Researcher: The target is bacterial large ribosomal subunit protein uL18: MSKNKTKLSKKIQRLSSSRFRLSVKKSNQHIYAQVIDDKNNVTLVSSSSLKSDLKKGIEQAKLVGVDLAKKAKAKKIDSVYLDRGKLRYIGRLKVLCESARENGLII

The starting nanobody, numbered sequentially along its chain, is: QVQLQESGGGLVQAGGSLRLSCAASGNPEYRRNMGWYRQAPGKEREFVAAIAYGGNTNYADSVKGRFTISRDNAKNTVYLQMNSLKPEDTAVYYCASLFNEYWGQGTQVTVSS

Predicted structure:
């Protein structure tokens, strides 16, 4: 299990983690974030940029980060681990995470 | 209700070090995530560092490698060790609790050239 990052290896890591998983998805127009409890197979928190047509790119990511932190606070979720998948930690993903951190969520 | 009291601020020359402390009291539910923020005159308040009850930490890019956040849960105290200080670090530093619901009154840090 320690040699390669396979799909099975990632699933085992998710199920063994002590923190809920922050999953981020992007499209050209929007960014989506979910906090997932892999042990119970449920989404605890979700946030997306679909409601903000006046903002684009970096500003959308910032708003999603703020909203994510607010919802995590309401559910008493202190910290999460980032599952960036194949994304690089730059641009909209970085801004989302920085915004959430600025609002008290530990990633 | 949570009460937060910062200490350890002061005047220091560039390249120097300071250690800030934040003593916390009150409801432990609201003291799980703790953090430091700072605000320079004429600027927006900015995130510096945060620590969870279990020890996970976040840092702003501007302080990584120079600042270390830590906590002593037995003493209900959070620390910010600030090394290699720069004039740009001059600000009022605030301690904050769970998702920024409670704030201390701030401690001034001034870094001279």
């Amino acid at each position: 299990m320690s040699k390669n990052k396979t799909k099975l290896s990632k699933k085992i890591q998710r199920l063994s983690s002590s923190r809920f998983r922050l999953s981020v998805k992007k499209s050209n127009q929007h960014i989506y974030a979910q906090v997932i409890d892999d042990k119970n197979n449920v989404t605890l928190v979700s946030s997306s940029s679909l409601k903000s047509d006046l903002k684009k790119g970096i500003e959308q990511a910032k708003l999603v980060g703020v909203d994510l932190a607010k919802k995590a606070k309401a559910k008493k979720i202190d910290s999460v681990y980032l599952d960036r998948g194949k994304l690089r930690y730059i641009g909209r993903l970085k801004v989302l995470c920085e915004s959430a951190r600025e609002n008290g969520l530990i990633i | 209700q949570v009460q937060l009291q910062e200490s350890g601020g002061g005047l220091v020359q560039a390249g120097g070090s300071l250690r800030l402390s934040c003593a916390a009291s009150g409801n432990p539910e609201y003291r799980r995530n703790m953090g430091w923020y700072r605000q320079a005159p004429g600027k927006e308040r900015e995130f510096v560092a945060a620590i969870a009850y279990g020890g996970n930490t976040n840092y702003a890019d501007s302080v990584k490698g120079r600042f270390t956040i830590s906590r002593d849960n037995a003493k209900n105290t959070v620390y910010l060790q600030m090394n290699s200080l720069k004039p740009e670090d001059t600000a009022v530093y605030y301690c904050a609790s769970l998702f920024n619901e409670y704030w201390g009154q701030g401690t001034q840090v001034t870094v001279s050239s």

Modeller: Every structure and binding outcome discussed here is a computed prediction, not a measurement.

Researcher: What does the first step, N56D in the binder's CDR2, do?

Modeller: It is predicted to strengthen binding. N56 rests against target R19; aspartate keeps that contact, adds a salt bridge to the arginine and hydrogen-bonds to target S79. The charge pairing probably outweighs losses elsewhere, including framework contacts with target E102. This becomes the parent, the design that mutations build on.

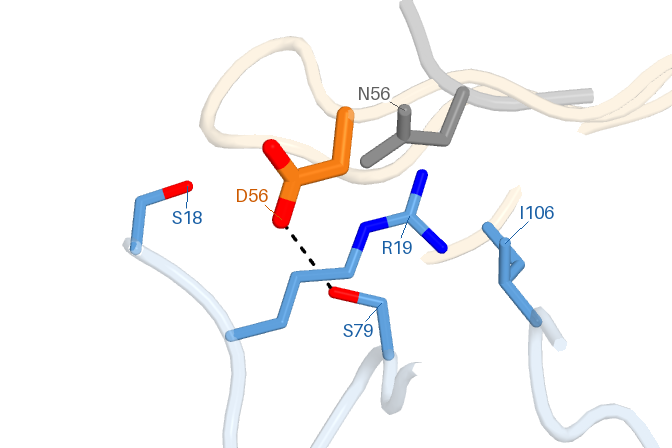
N56D near target R19 and S79, with the old side chain gray, the new one orange and target residues blue. In every panel, a dashed line is a polar contact in that particular model; the description keeps to bonds found in a majority of the models.

Researcher: And R31I/D56Y?

Modeller: Predicted binding is much weaker, so the parent stays. Binder R31, in CDR1, has no stable target contact, while replacing D56 removes the charge paired with target R19. The variant cannot be placed reliably on the target, and neither mutation can be blamed alone.

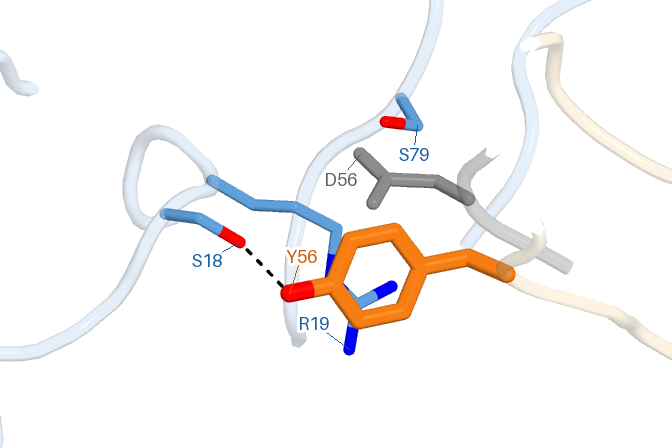
D56Y beside target S18, R19 and S79.

Researcher: What about A52G in CDR2?

Modeller: This is predicted to strengthen binding and is carried forward. Alanine grazes target D78 and I106, glycine only I106. Binder Y37 and F47 regain their contacts with target E102, and binder N58 packs against I106, although binder A50 no longer does. Removing the methyl group may let the surrounding surface settle better.

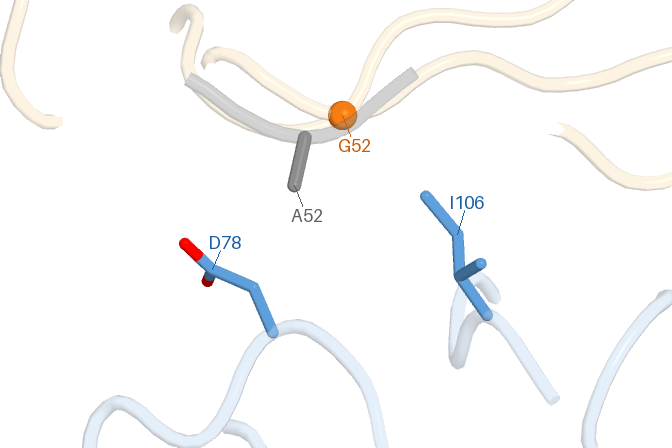
A52G with target D78 and I106.

Researcher: What happens with R31I alone?

Modeller: Predicted binding is essentially unchanged, and the mutation is not kept. Neither side chain holds a contact with the target. That points toward D56Y as the trouble in the earlier pair, though the parent now differs.

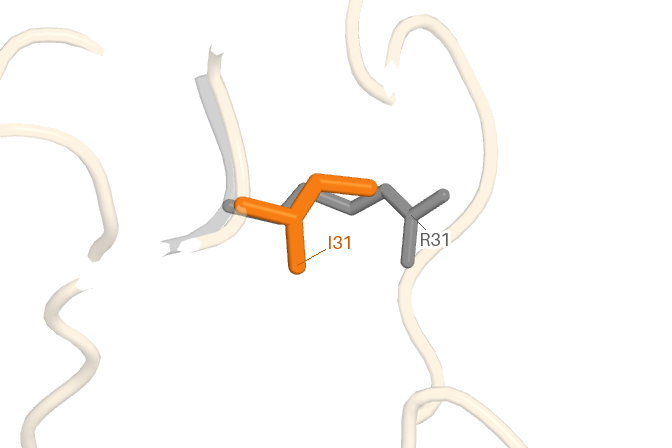
R31I, with no target residue near enough to draw.

Researcher: How does G52I/L98F fare?

Modeller: It is predicted to weaken binding greatly and is dropped. I52 presses against target R19 and I106, while F98 in CDR3 brushes target D78, where leucine had no lasting contact. Binder R32 loses its salt bridge to D78, and binder N33 trades its bond to the D78 backbone for one to the side chain. Bulk at 52 may shift the binder, but F98 could contribute too.

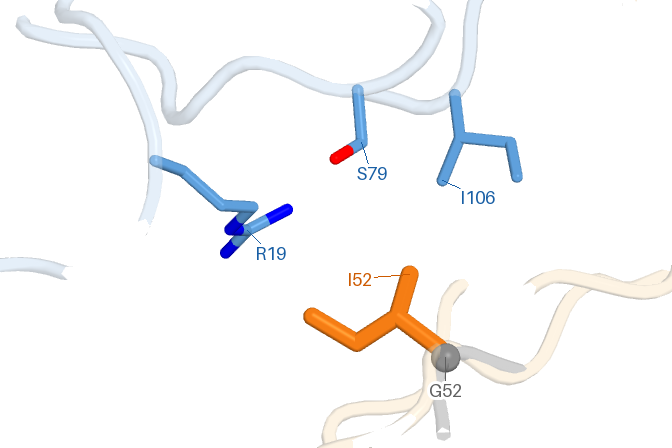
G52I near target R19, S79 and I106, with the old binder laid onto the new pose.

Researcher: And P28I/D56Y?

Modeller: The pair is predicted to strengthen binding, and both mutations join the parent. Position 28 in CDR1 has no persistent target contact before or after. Y56 gives up the salt bridge to target R19 and the bond to S79, but still lies against R19 and hydrogen-bonds to target S18. An aromatic ring can suit arginine's flat end, yet the credit cannot be divided. Tyrosine is evidently tolerated here, so the earlier setback may depend on context, such as alanine at 52.

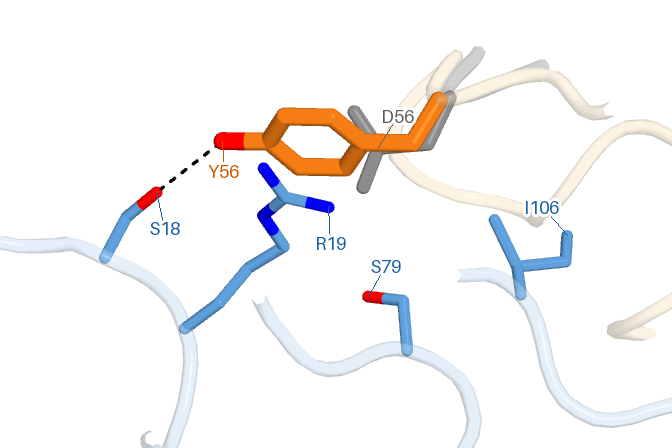
D56Y among target S18, R19, S79 and I106.

Researcher: What comes of N33I/N58I?

Modeller: A large weakening is predicted, with no dependable placement of the binder, so the parent stands. N33 in CDR1 hydrogen-bonds to the target backbone at D78 and G104. N58 in CDR2 bonds to target R101 and the backbone of L105 and I107. Isoleucine side chains cannot make these bonds, a plausible cause, though this step does not separate the positions.

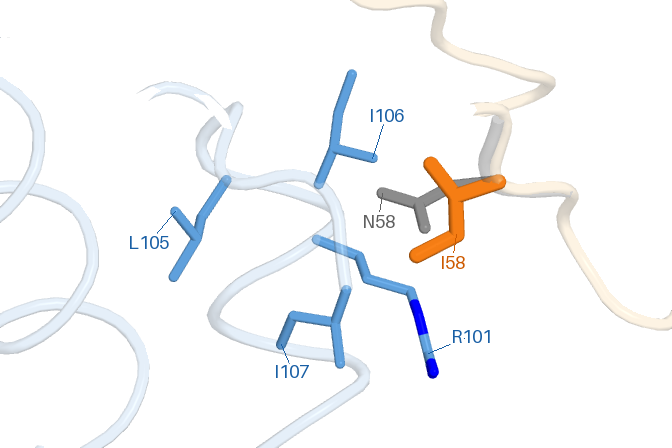
N58I near target R101, L105, I106 and I107, with the variant laid onto the earlier design's pose.

Researcher: What about N58R by itself?

Modeller: It is predicted to weaken binding sharply and is discarded. No trustworthy pose emerges. Arginine can donate hydrogen bonds, but it is probably too long to reproduce asparagine's, and it would bring positive charge near target R101.

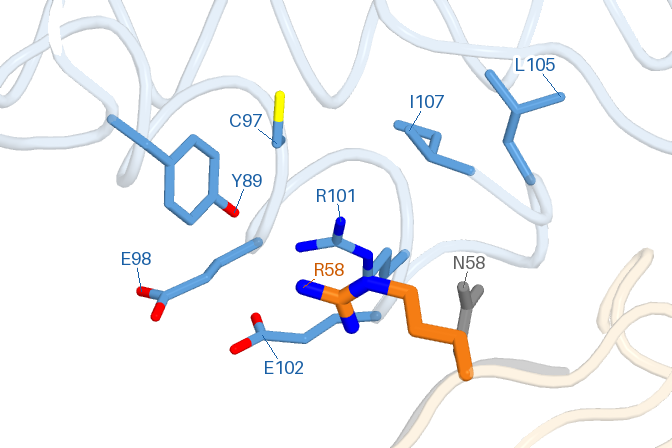
N58R near target E98, R101, E102 and I107, with the variant laid onto the earlier design's pose.

Researcher: What does Y56E/L98Y do?

Modeller: Binding is predicted to strengthen, and both mutations are kept. E56 stays against target R19 and hydrogen-bonds to target S79 instead of S18. Its negative charge should suit the arginine, although no salt bridge appears. Y98 lies against target K73, a contact leucine lacked, and a ring is a good partner for lysine's hydrocarbon stem. Either mutation could drive the gain, which comes despite binder N58 losing its bond to target L105.

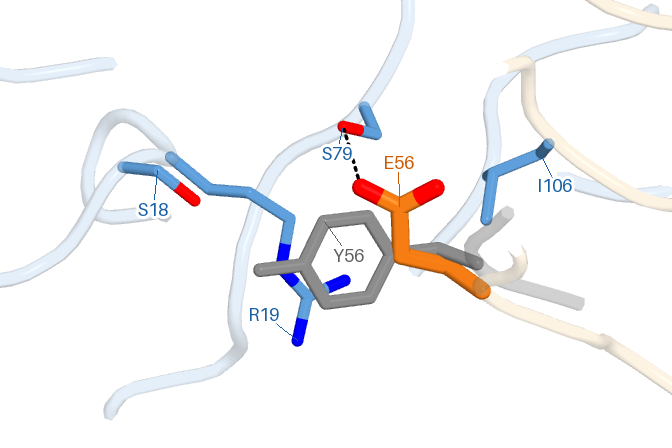
Y56E with target S18, R19, S79 and I106.

Researcher: And F99M in CDR3?

Modeller: That is predicted to weaken binding, so F99 stays. Phenylalanine sits against target K73, G104 and L105; methionine touches these and reaches A69 and D78 as well. However, K73 loses its packing with binder Y98 and its salt bridge with binder E101, and binder E56 comes off target R19. The rigid ring may organize its neighbours better than a flexible chain.

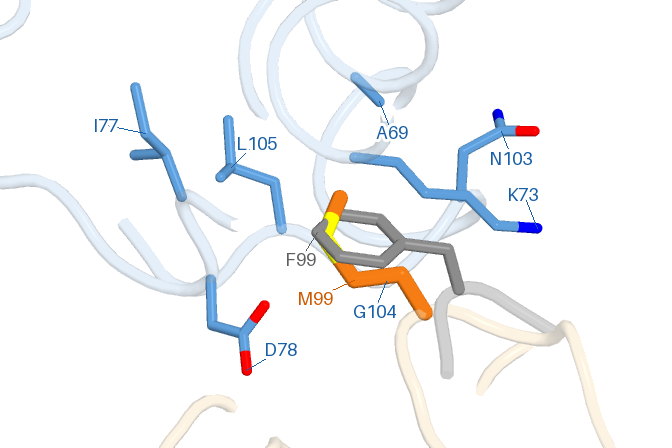
F99M among target A69, K73, D78, G104 and L105.

Researcher: How about I51L/N100Y?

Modeller: Much weaker binding is predicted, and neither is retained. Position 51 in CDR2 only skims target I106 either way. N100 in CDR3 bonds to the backbone of target E102, whereas tyrosine bonds to target K76. Binder R32 also loses target D78, and binder F99 loses target G104. The larger residue may pull CDR3 out of place, though I51L is not ruled out.

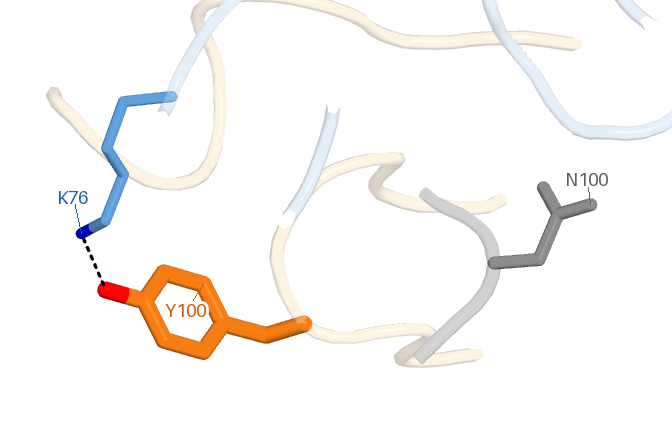
N100Y and target K76, with the old binder laid onto the new pose.

Researcher: What is the result of N33M/F99L?

Modeller: It is predicted to weaken binding severely, leaving the parent in place. Methionine cannot reproduce N33's bonds to the target backbone, and leucine removes the ring lying against target K73, G104 and L105. Both could matter, but the pose is too uncertain to show new contacts.

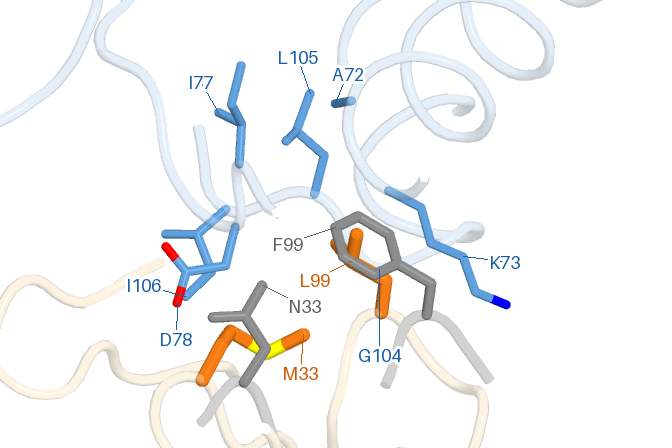
N33M/F99L near target K73, D78, G104, L105 and I106.

Researcher: And N58Q?

Modeller: Predicted binding weakens greatly, so asparagine stays. Glutamine keeps the contacts with target R101, I106 and I107 and even restores the backbone bond to L105, while binder E56 loses its packing on target R19. These contacts do not explain so large a drop. Perhaps the extra methylene fits only with strain.

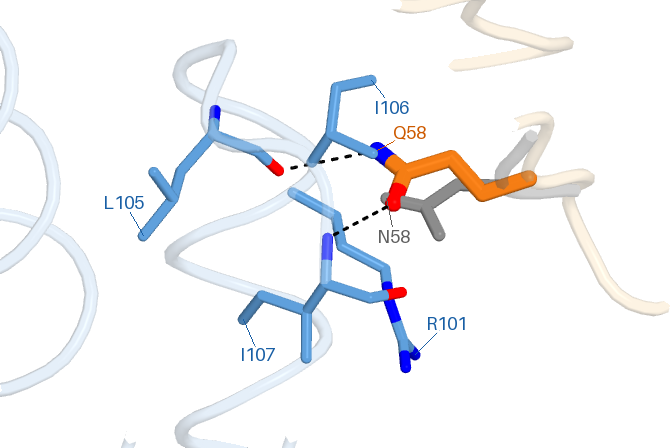
N58Q beside target R101, L105, I106 and I107.

Researcher: What does Y98Q/F99L give?

Modeller: This step is predicted to weaken binding substantially and is set aside. Q98 hardly reaches target K73, which tyrosine packed against. L99 keeps phenylalanine's partners and adds target D78, but binder E101 loses its salt bridge to K73. As with F99M, removing aromatic side chains seems to loosen the arrangement around that lysine, though each mutation's share is unknown.

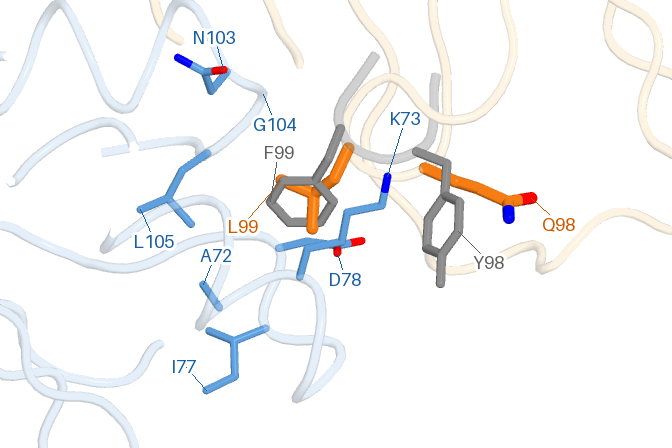
Y98Q/F99L with target K73, D78, G104 and L105.

Researcher: How does N33Y/I51V compare with the parent?

Modeller: It is predicted to weaken binding heavily and is not adopted. There is no reliable pose to inspect. I51 has only a glancing contact with target I106, so the likelier cause is replacing N33's compact, backbone-bonding amide with a bulky ring, but the pair cannot prove that.

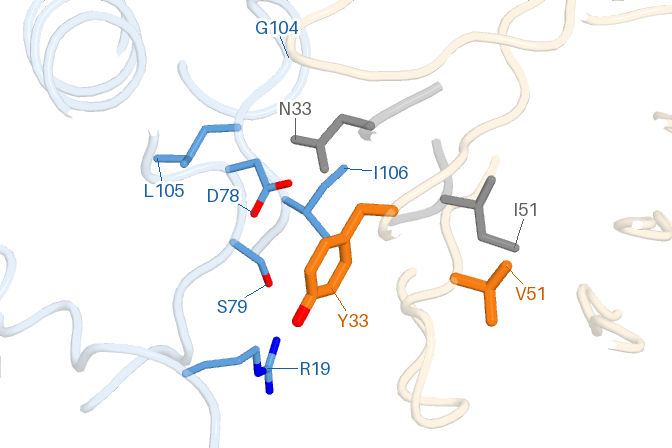
N33Y/I51V near target D78, G104 and I106.

Researcher: And N58R on the current parent?

Modeller: Again the prediction is far weaker binding, and the parent is unchanged. This time there is a pose: arginine touches target I106 and I107 and keeps the I107 backbone bond, but loses target R101 and sits near the positive charge of target R19. Repulsion may contribute, although neutral glutamine also fares poorly, suggesting that length matters too.

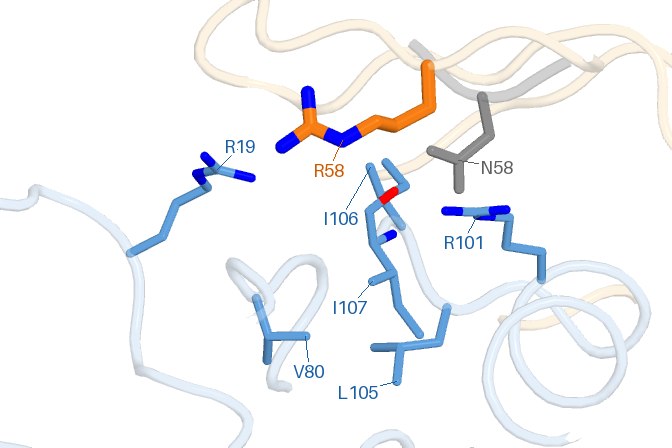
N58R among target R19, R101, I106 and I107.

Researcher: Which design is best overall?

Modeller: The one carrying P28I/A52G/N56E/L98Y relative to the start. It is predicted to bind far more strongly than the starting nanobody, with a confidently modelled interface. Its sequence is: QVQLQESGGGLVQAGGSLRLSCAASGNIEYRRNMGWYRQAPGKEREFVAAIGYGGETNYADSVKGRFTISRDNAKNTVYLQMNSLKPEDTAVYYCASYFNEYWGQGTQVTVSS

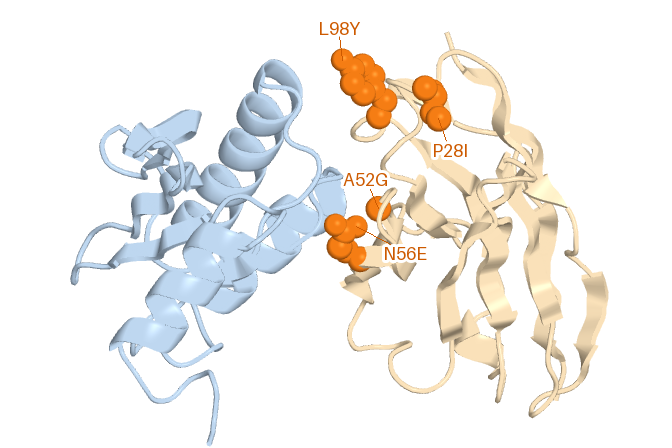
The whole final complex, with the target pale blue, the binder pale orange and side chains that differ from the start as orange spheres.

Researcher: What does this target want from a binder?

Modeller: The predictions favor short amides that bond to its exposed backbone: binder N33 at target D78 and G104, N58 at I107, and N100 at E102. The evidence is firmest for N58, since the others change only in pairs.

They also favor aromatic residues at binder 98 and 99 around target K73, and glycine at 52. Binder 56 is more permissive: acids suit its place beside target R19, and tyrosine works in one setting. Salt bridges from binder R32, D61 and E101 to target D78, K94 and K73, respectively, complete the interface, along with framework Y37 and F47 at target E102.

The predictions argue against lengthening N58, putting hydrophobic or bulky residues in place of the backbone-bonding asparagines, removing the ring at 99 and, more tentatively, adding bulk at 52. Extra contacts at one position are no assurance of stronger predicted binding when its neighbours lose theirs.